# Reading a minibinder's interface with a GyrI-like protein

A tyrosine stands out from a helix of the target, a GyrI-like small molecule binding domain-containing protein from Actinomycetes, with a tryptophan and several arginines nearby. Facing it is a helical minibinder of 63 residues. All structures and binding outcomes here are computed predictions, with nothing measured experimentally.

Target sequence: MTDGAALFVRFQGTERDPRGRFPGVFALANRLARSGRLDAAQYRFWRAGNDWYDAHVTDPSQVDPRVYDPDVHPGATAWFKTTSAEPVARVTGYLELLASHGVPCRRVESPSPGRVVYEDADQIVVVPW

Starting binder: MKTKRQRLRERFEKIFNSLEKIFEALLEMEESGEYDKEEIEKLIKAQKEIKAVVQEAYEKIFL

The two are predicted to dock like this:
């Protein structure tokens, strides 16, 4: 029985994609943007938000090109560490963006979401249990 | 070595980047007030429709 402390958080949709994974908050937001569904203000938020994450949070695939390869790491998903306060807090705006378009997105917390295959100061990538 | 599938994905990413740049330019033109408002709105609408079609094609191939 856990002591109730969640160490990791993922923000993800409620419907599985064709590969059986719940898409993450950024994939959901990117889909809206690339589908032309954002108005000017929403686009500016999305562009600036993505630029911030690009500058401040490492893309695990740039460190390990195989991290998300389904033949190597089936179902791999990225989880923020709850101690990464700013990256986690900045997700709020994306949640508001998704809600304005009726796209459900849930916060999922876990002390152990899977077998860790990549880790840095802000995040882990896991193969789910 | 890149596969044909990887090269196609990269071409789609270039298209998405270009469509973003076009959208940004149209927004700047709209904000400038130097252009016919009705015509700029039509171009923005058309650009969004193009984005939707390209995204649909991408999803059918890769998702």
């Amino acid at each position: 029985m856990t002591d109730g402390a969640a160490l990791f958080v993922r923000f993800q949709g409620t419907e599985r994609d064709p590969r059986g994974r719940f898409p993450g908050v950024f994939a959901l937001a990117n889909r809206l943007a690339r589908s032309g569904r954002l108005d000017a203000a929403q686009y500016r938020f999305w562009r600036a938000g993505n630029d911030w994450y690009d500058a401040h949070v490492t893309d695990p695939s740039q460190v390990d090109p195989r991290v998300y390869d389904p033949d190597v790491h089936p179902g791999a998903t990225a989880w923020f560490k709850t101690t990464s306060a700013e990256p986690v807090a900045r997700v709020t705006g994306y949640l508001e963006l998704l809600a304005s378009h009726g796209v459900p997105c849930r916060r999922v917390e876990s002390p152990s979401p899977g077998r860790v295959v990549y880790e840095d100061a802000d995040q882990i990538v896991v193969v789910p249990w | 070595m890149k596969t044909k599938r990887q090269r196609l994905r990269e071409r789609f990413e270039k298209i998405f980047n270009s469509l973003e740049k076009i959208f940004e330019a149209l927004l700047e033109m709209e904000e400038s007030g130097e252009y016919d408002k009705e015509e700029i709105e039509k171009l923005i609408k058309a650009q969004k429709e193009i984005k939707a079609v390209v995204q649909e094609a991408y999803e059918k191939i890769f998702l």

Each round mutates the working design, the best so far, and is compared with it. A mutation carries forward only where stated.

## Round 1: Glu24Tyr

Problem: Glu24, on the binder's first helix, rests against the target's Tyr43 and hydrogen-bonds to it. What's the verdict on Glu24Tyr?

Solution: Unfavourable, with far weaker predicted binding. No reliable pose emerges. A bulky ring probably cannot reproduce glutamate's fit beside Tyr43.

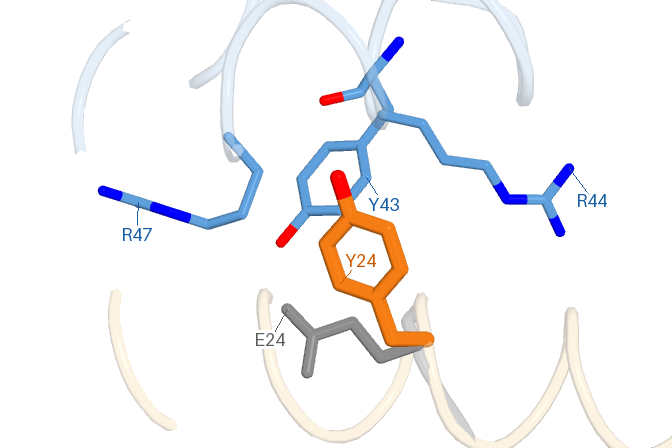
Glu24Tyr overlaid on the earlier pose near Tyr43, Arg44 and Arg47, with the old side chain gray, the new one orange and target residues blue. These views use one predicted model apiece and draw its polar contacts as dashes; only those that persist from model to model count as bonds in the text.

## Round 2: Glu20Ile

Problem: One turn away, the binder's Glu20 lies against the target's Trp46 and forms a salt bridge with Arg47. Will Glu20Ile let the binder engage more strongly?

Solution: No, far less strongly, the prediction says, and the placement becomes uncertain. Isoleucine lacks the charge that likely suits this arginine-rich surface.

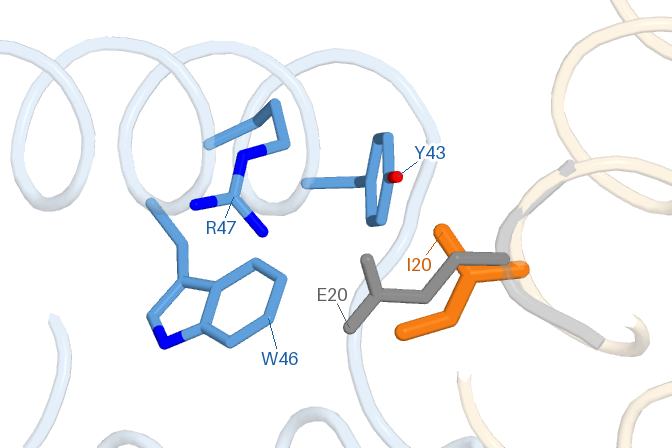
Glu20Ile overlaid on the earlier pose, with the target's Tyr43, Trp46 and Arg47.

## Round 3: Leu27Ile

Problem: Leu27, on the binder's first helix, touches the target's Ala40. Tighter or looser binding after Leu27Ile?

Solution: Tighter, as modelled, and Ile27 joins the working design. It still touches Ala40, so the contacts don't explain the gain, though its different branching may fit better.

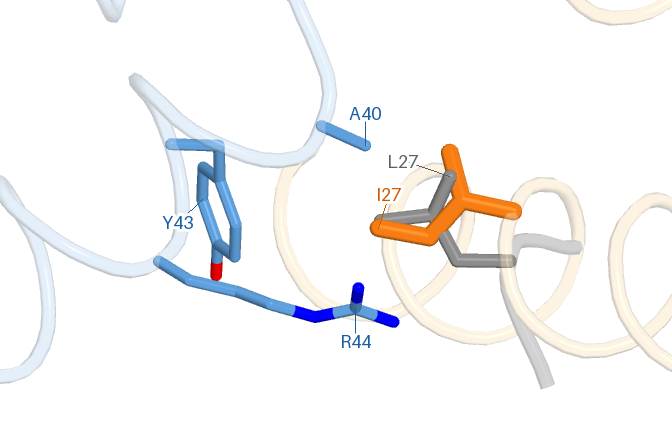
Leu27Ile beside the target's Ala40, Tyr43 and Arg44.

## Round 4: Arg5His

Problem: Early in the binder's first helix, Arg5 sits near the target's Arg19, also positive. If the binder carried Arg5His, would binding get stronger?

Solution: No, predicted binding stays about the same, and Arg5 remains. Histidine makes no lasting target contact, which suggests the like charges cost little.

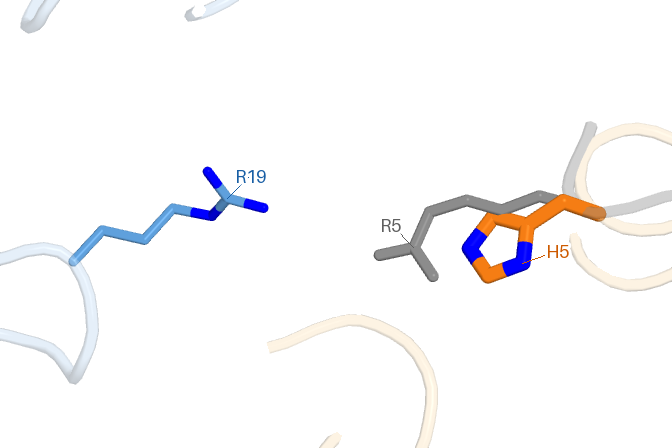
Arg5His with the target's Arg19.

## Round 5: Glu20Gln + Lys48His

Problem: The binder's Glu20 now lies against the target's Tyr43 and Trp46, while Lys48, on the second helix, meets the target's loop residue Gly36. With Glu20Gln + Lys48His, would the complex be more or less stable?

Solution: Much less stable in the prediction, with no dependable pose. Glutamine drops a charge and histidine shortens the reach, but their effects cannot be separated.

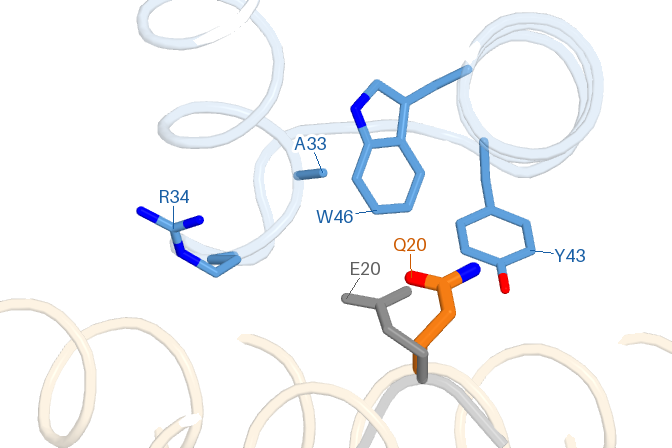
Glu20Gln overlaid on the earlier pose, with the target's Ala33, Arg34, Tyr43 and Trp46.

## Round 6: Ala52Tyr

Problem: Ala52, on the binder's second helix, only grazes the target's Arg34 and Ser35. What's the verdict on Ala52Tyr?

Solution: Neutral. Predicted binding is essentially unchanged, and Ala52 stays. Tyrosine merely brushes the same residues, so its bulk apparently finds nothing to fill.

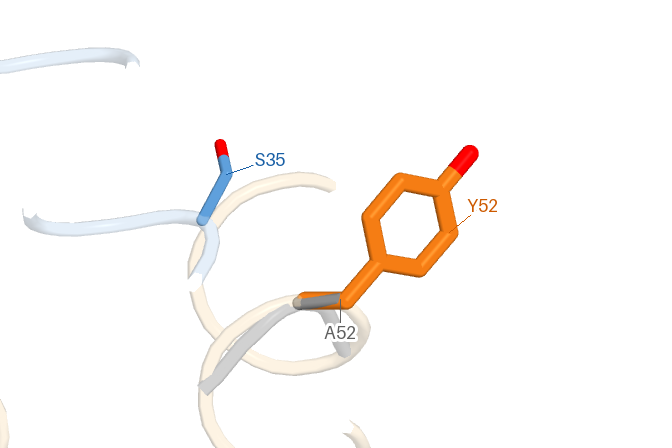
Ala52Tyr near the target's Ser35.

## Round 7: Glu20Leu

Problem: The binder's Glu20 leans on the target's aromatic Tyr43 and Trp46. Will Glu20Leu let it engage more strongly?

Solution: No, far less strongly by prediction, and the binder finds no settled position. Leucine often suits aromatic neighbours, but this spot seems to need a polar tip.

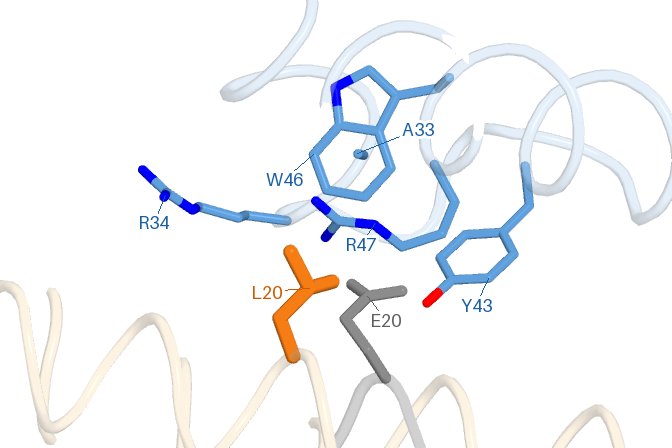
Glu20Leu among the target's Ala33, Arg34, Tyr43, Trp46 and Arg47.

## Round 8: Glu20Trp

Problem: Tryptophan would put a ring where the binder's Glu20 meets the target's Tyr43 and Trp46. Tighter or looser binding after Glu20Trp?

Solution: Much looser, as computed, with the pose left in doubt. Any ring stacking apparently fails to make up for the lost carboxylate, and crowding may add to the cost.

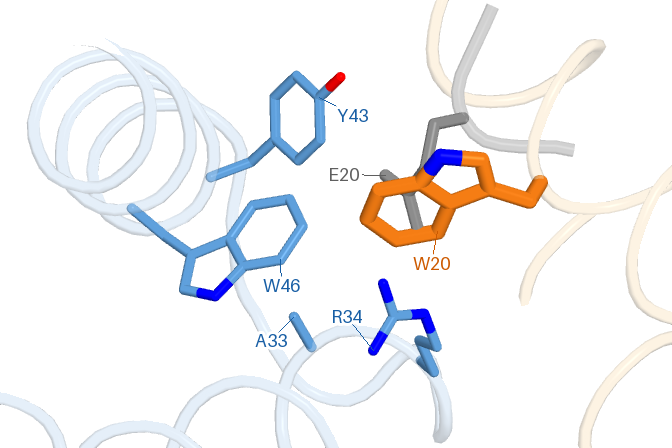
Glu20Trp among the target's Ala33, Arg34, Tyr43 and Trp46.

## Round 9: Glu24Tyr

Problem: The binder's Glu24 still touches and hydrogen-bonds to the target's Tyr43. If the Ile27 design carried Glu24Tyr, would binding get stronger?

Solution: No, it is predicted to weaken sharply, again without a trustworthy pose. Ile27 evidently does not relieve the likely misfit of a ring here.

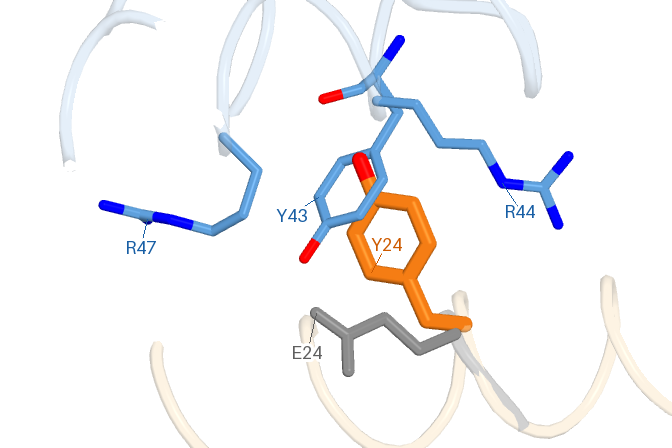
Glu24Tyr overlaid on the earlier pose, with the target's Tyr43, Arg44 and Arg47.

## Round 10: Gln55His + Glu59Asp

Problem: On the binder's second helix, Gln55 touches the target's Arg34 and Ser35, hydrogen-bonding to Arg34. Glu59 lies against the target's Arg31 in a salt bridge. With Gln55His + Glu59Asp, would the complex be more or less stable?

Solution: Far less stable, as modelled, and no clear arrangement emerges. Aspartate may fall short of Arg31, or histidine may sit poorly by Arg34. Neither is tested alone.

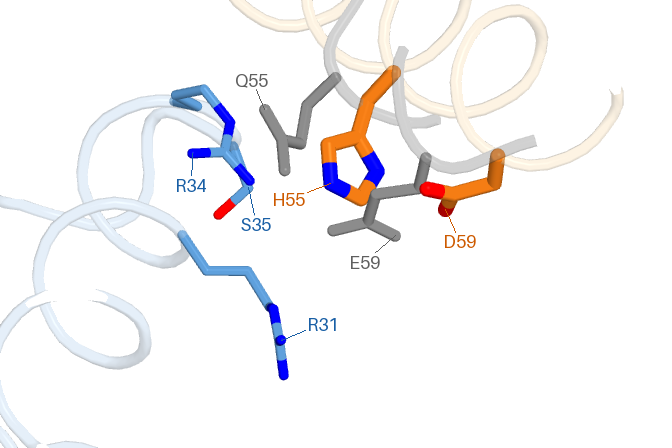
Gln55His + Glu59Asp with the target's Arg31, Arg34 and Ser35.

## Round 11: Glu20Met

Problem: Methionine is unbranched, like the binder's Glu20, which rests on the target's Tyr43 and Trp46. What's the verdict on Glu20Met?

Solution: Unfavourable, with much weaker predicted binding and an unreliable pose. Every replacement tried here removes the negative charge, which probably matters more than shape.

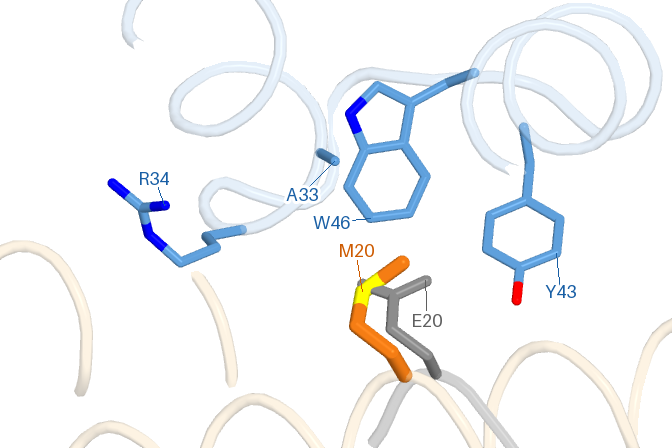
Glu20Met among the target's Ala33, Arg34, Tyr43 and Trp46.

## Round 12: Lys51Leu

Problem: Lys51, on the binder's second helix, lies against the target's Gly36. Will Lys51Leu let the binder engage more strongly?

Solution: No, the prediction is for far weaker engagement. Leu51 meets the target's Arg34 instead. Arg34 gains a salt bridge with the binder's Glu20 and a backbone hydrogen bond with Ala52, but loses its bond to Gln55, while Glu20 leaves the target's Tyr43. The binder seems to shift into a poorer fit despite the new bonds.

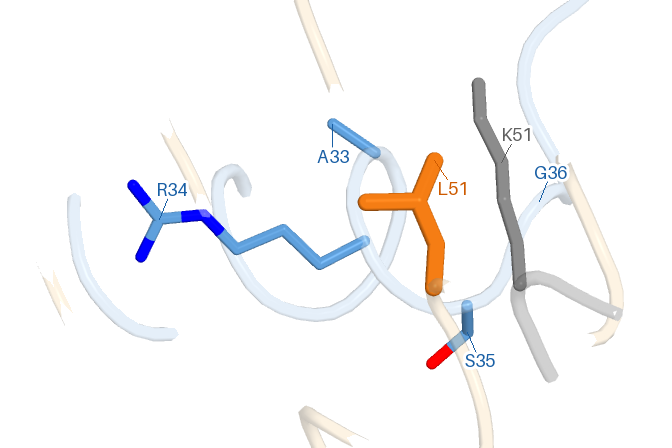
Lys51Leu beside the target's Ala33, Arg34, Ser35 and Gly36.

## Round 13: Lys48Arg

Problem: The binder's Lys48 reaches the target's loop at Gly36. Tighter or looser binding after Lys48Arg?

Solution: Far looser in the model, which cannot place the binder with confidence. The charge is preserved, so arginine's broad, flat tip may be what suits the loop poorly.

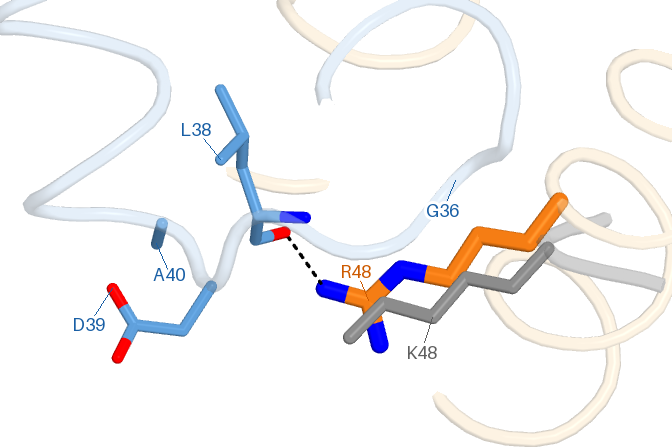
Lys48Arg beside the target's Gly36, Leu38, Asp39 and Ala40.

## Round 14: Glu31Trp

Problem: Glu31, on the binder's first helix, forms a salt bridge with the target's Arg44. If the binder carried Glu31Trp, would binding get stronger?

Solution: No, it is expected to weaken greatly, and the pose is unresolved. Tryptophan can stack against arginine, but that seems a poor substitute for the charge pair.

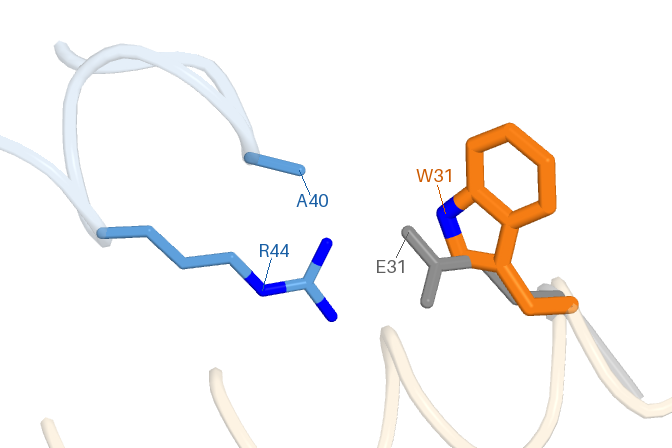
Glu31Trp overlaid on the earlier pose, with the target's Ala40 and Arg44.

## Round 15: Lys48Thr

Problem: Threonine is short and neutral beside the binder's Lys48, which touches the target's Gly36. With Lys48Thr, would the complex be more or less stable?

Solution: Much less stable by prediction, with no convincing pose. Together with the arginine result, this suggests the loop needs lysine's long, slender chain and compact amine.

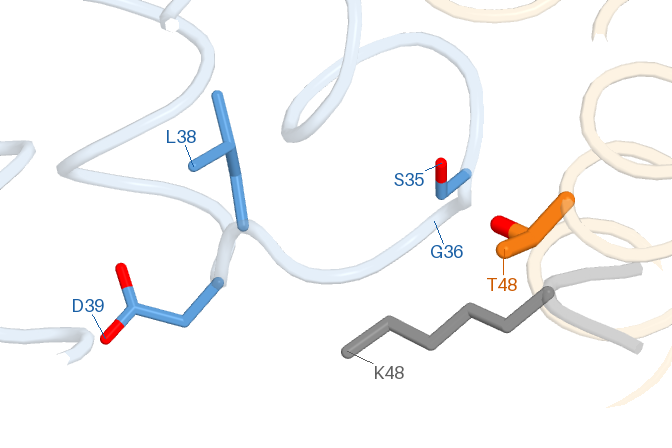
Lys48Thr beside the target's Ser35, Gly36, Leu38 and Asp39.

## Round 16: Phe16Lys + Phe23Leu

Problem: On the binder's first helix, Phe16 lies against the target's Arg34, and Phe23 against its Tyr43. What's the verdict on Phe16Lys + Phe23Leu?

Solution: Unfavourable, with far weaker computed binding and uncertain placement. Lysine could repel Arg34, and leucine offers Tyr43 less surface. Either or both may be responsible.

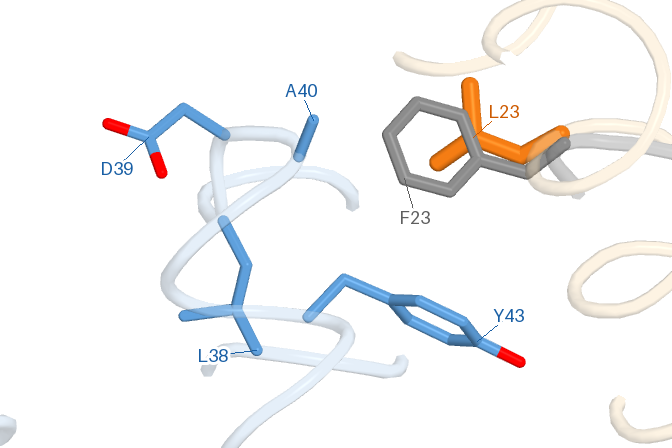
Phe23Leu overlaid on the earlier pose, with the target's Leu38, Asp39, Ala40 and Tyr43.

## Round 17: Gln55Tyr

Problem: The binder's Gln55 hydrogen-bonds to the target's Arg34 and touches both it and Ser35. Will Gln55Tyr let the binder engage more strongly?

Solution: Yes, more strongly, as predicted, and Tyr55 enters the working design. It spans the target's Arg31, Arg34 and Ser35, and its broad face probably repays the lost hydrogen bond. The binder's Glu59 stops resting on Arg31, while Phe23 reaches the target's Asp39 and Lys51 its Ser35.

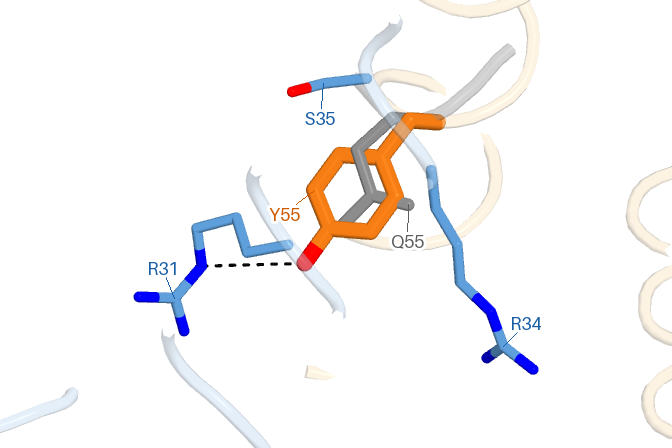
Gln55Tyr with the target's Arg31, Arg34 and Ser35.

## Round 18: Lys51Thr

Problem: The binder's Lys51 now lies along the target's Ser35 and Gly36. Tighter or looser binding after Lys51Thr?

Solution: Much looser, as modelled. Like leucine, threonine meets the target's Arg34 instead. The binder's Ala52 gains contact with Ser35 as Tyr55 loses it, and Phe23 leaves the target's Asp39. Lysine's reach or charge likely keeps the helix aligned.

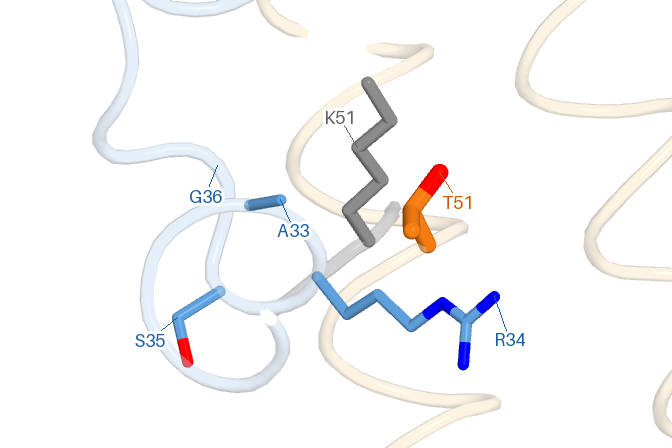
Lys51Thr beside the target's Ala33, Arg34, Ser35 and Gly36.

## Round 19: Ser18Ala + Glu28Asn

Problem: Neither Ser18 nor Glu28, both on the binder's first helix, holds a lasting target contact. If the binder carried Ser18Ala + Glu28Asn, would binding get stronger?

Solution: Yes, it is predicted to get stronger, and both mutations are kept. Asn28 hydrogen-bonds to the target's Arg44, while Ala18 stays off the interface. The target's Tyr43 trades its hydrogen bond with Glu24 for one with Glu20 and gains contact with Ile27, while Phe23 leaves Asp39. The new bonds may help, as may alanine's preference for helices, but neither mutation can claim the gain alone.

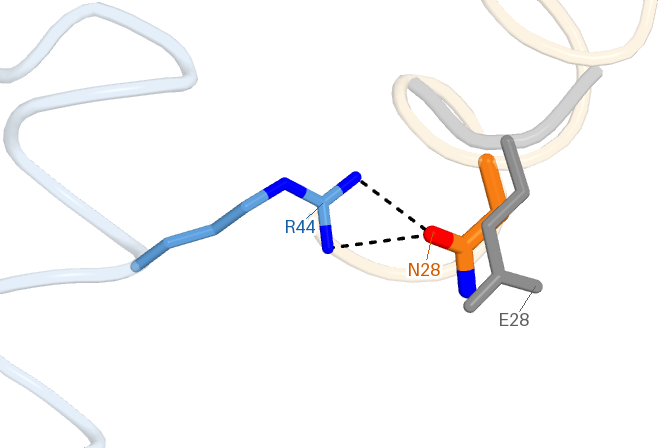
Glu28Asn with the target's Arg44.

## What the target wants

The best design carries Ser18Ala + Leu27Ile + Glu28Asn + Gln55Tyr. Its modelled interface is confident, and its predicted binding far exceeds that of the start.

Final binder: MKTKRQRLRERFEKIFNALEKIFEALINMEESGEYDKEEIEKLIKAQKEIKAVVYEAYEKIFL

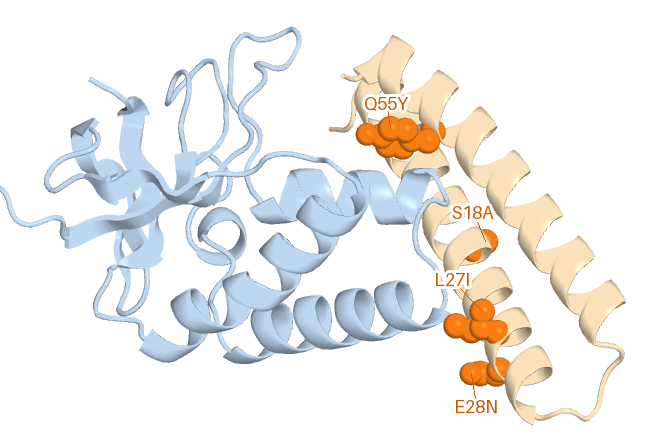
The final complex, target pale blue and binder pale orange, with side chains that differ from the start as orange spheres.

On the binder's first helix, the predictions favor acids facing the target's arginines: Glu20 with Arg47, Glu31 with Arg44 and, though never varied, Glu13 with Arg34. Glu20 also lies against Trp46 and hydrogen-bonds to Tyr43. Phe23, Glu24 and Ile27 surround that tyrosine, while Phe16 covers Arg34 and Asn28 adds a polar link to Arg44.

On the second helix, they favor an aromatic Tyr55 across the target's Arg31, Arg34 and Ser35, and lysines at 48 and 51 by Gly36, with Lys48 hydrogen-bonding to the backbone of Leu38.

They argue against hydrophobic replacements for Glu20, rings at 24 or 31, shorter residues at 48 or 51, and even arginine at 48. The changes tried at binder positions 5 and 52 make little predicted difference.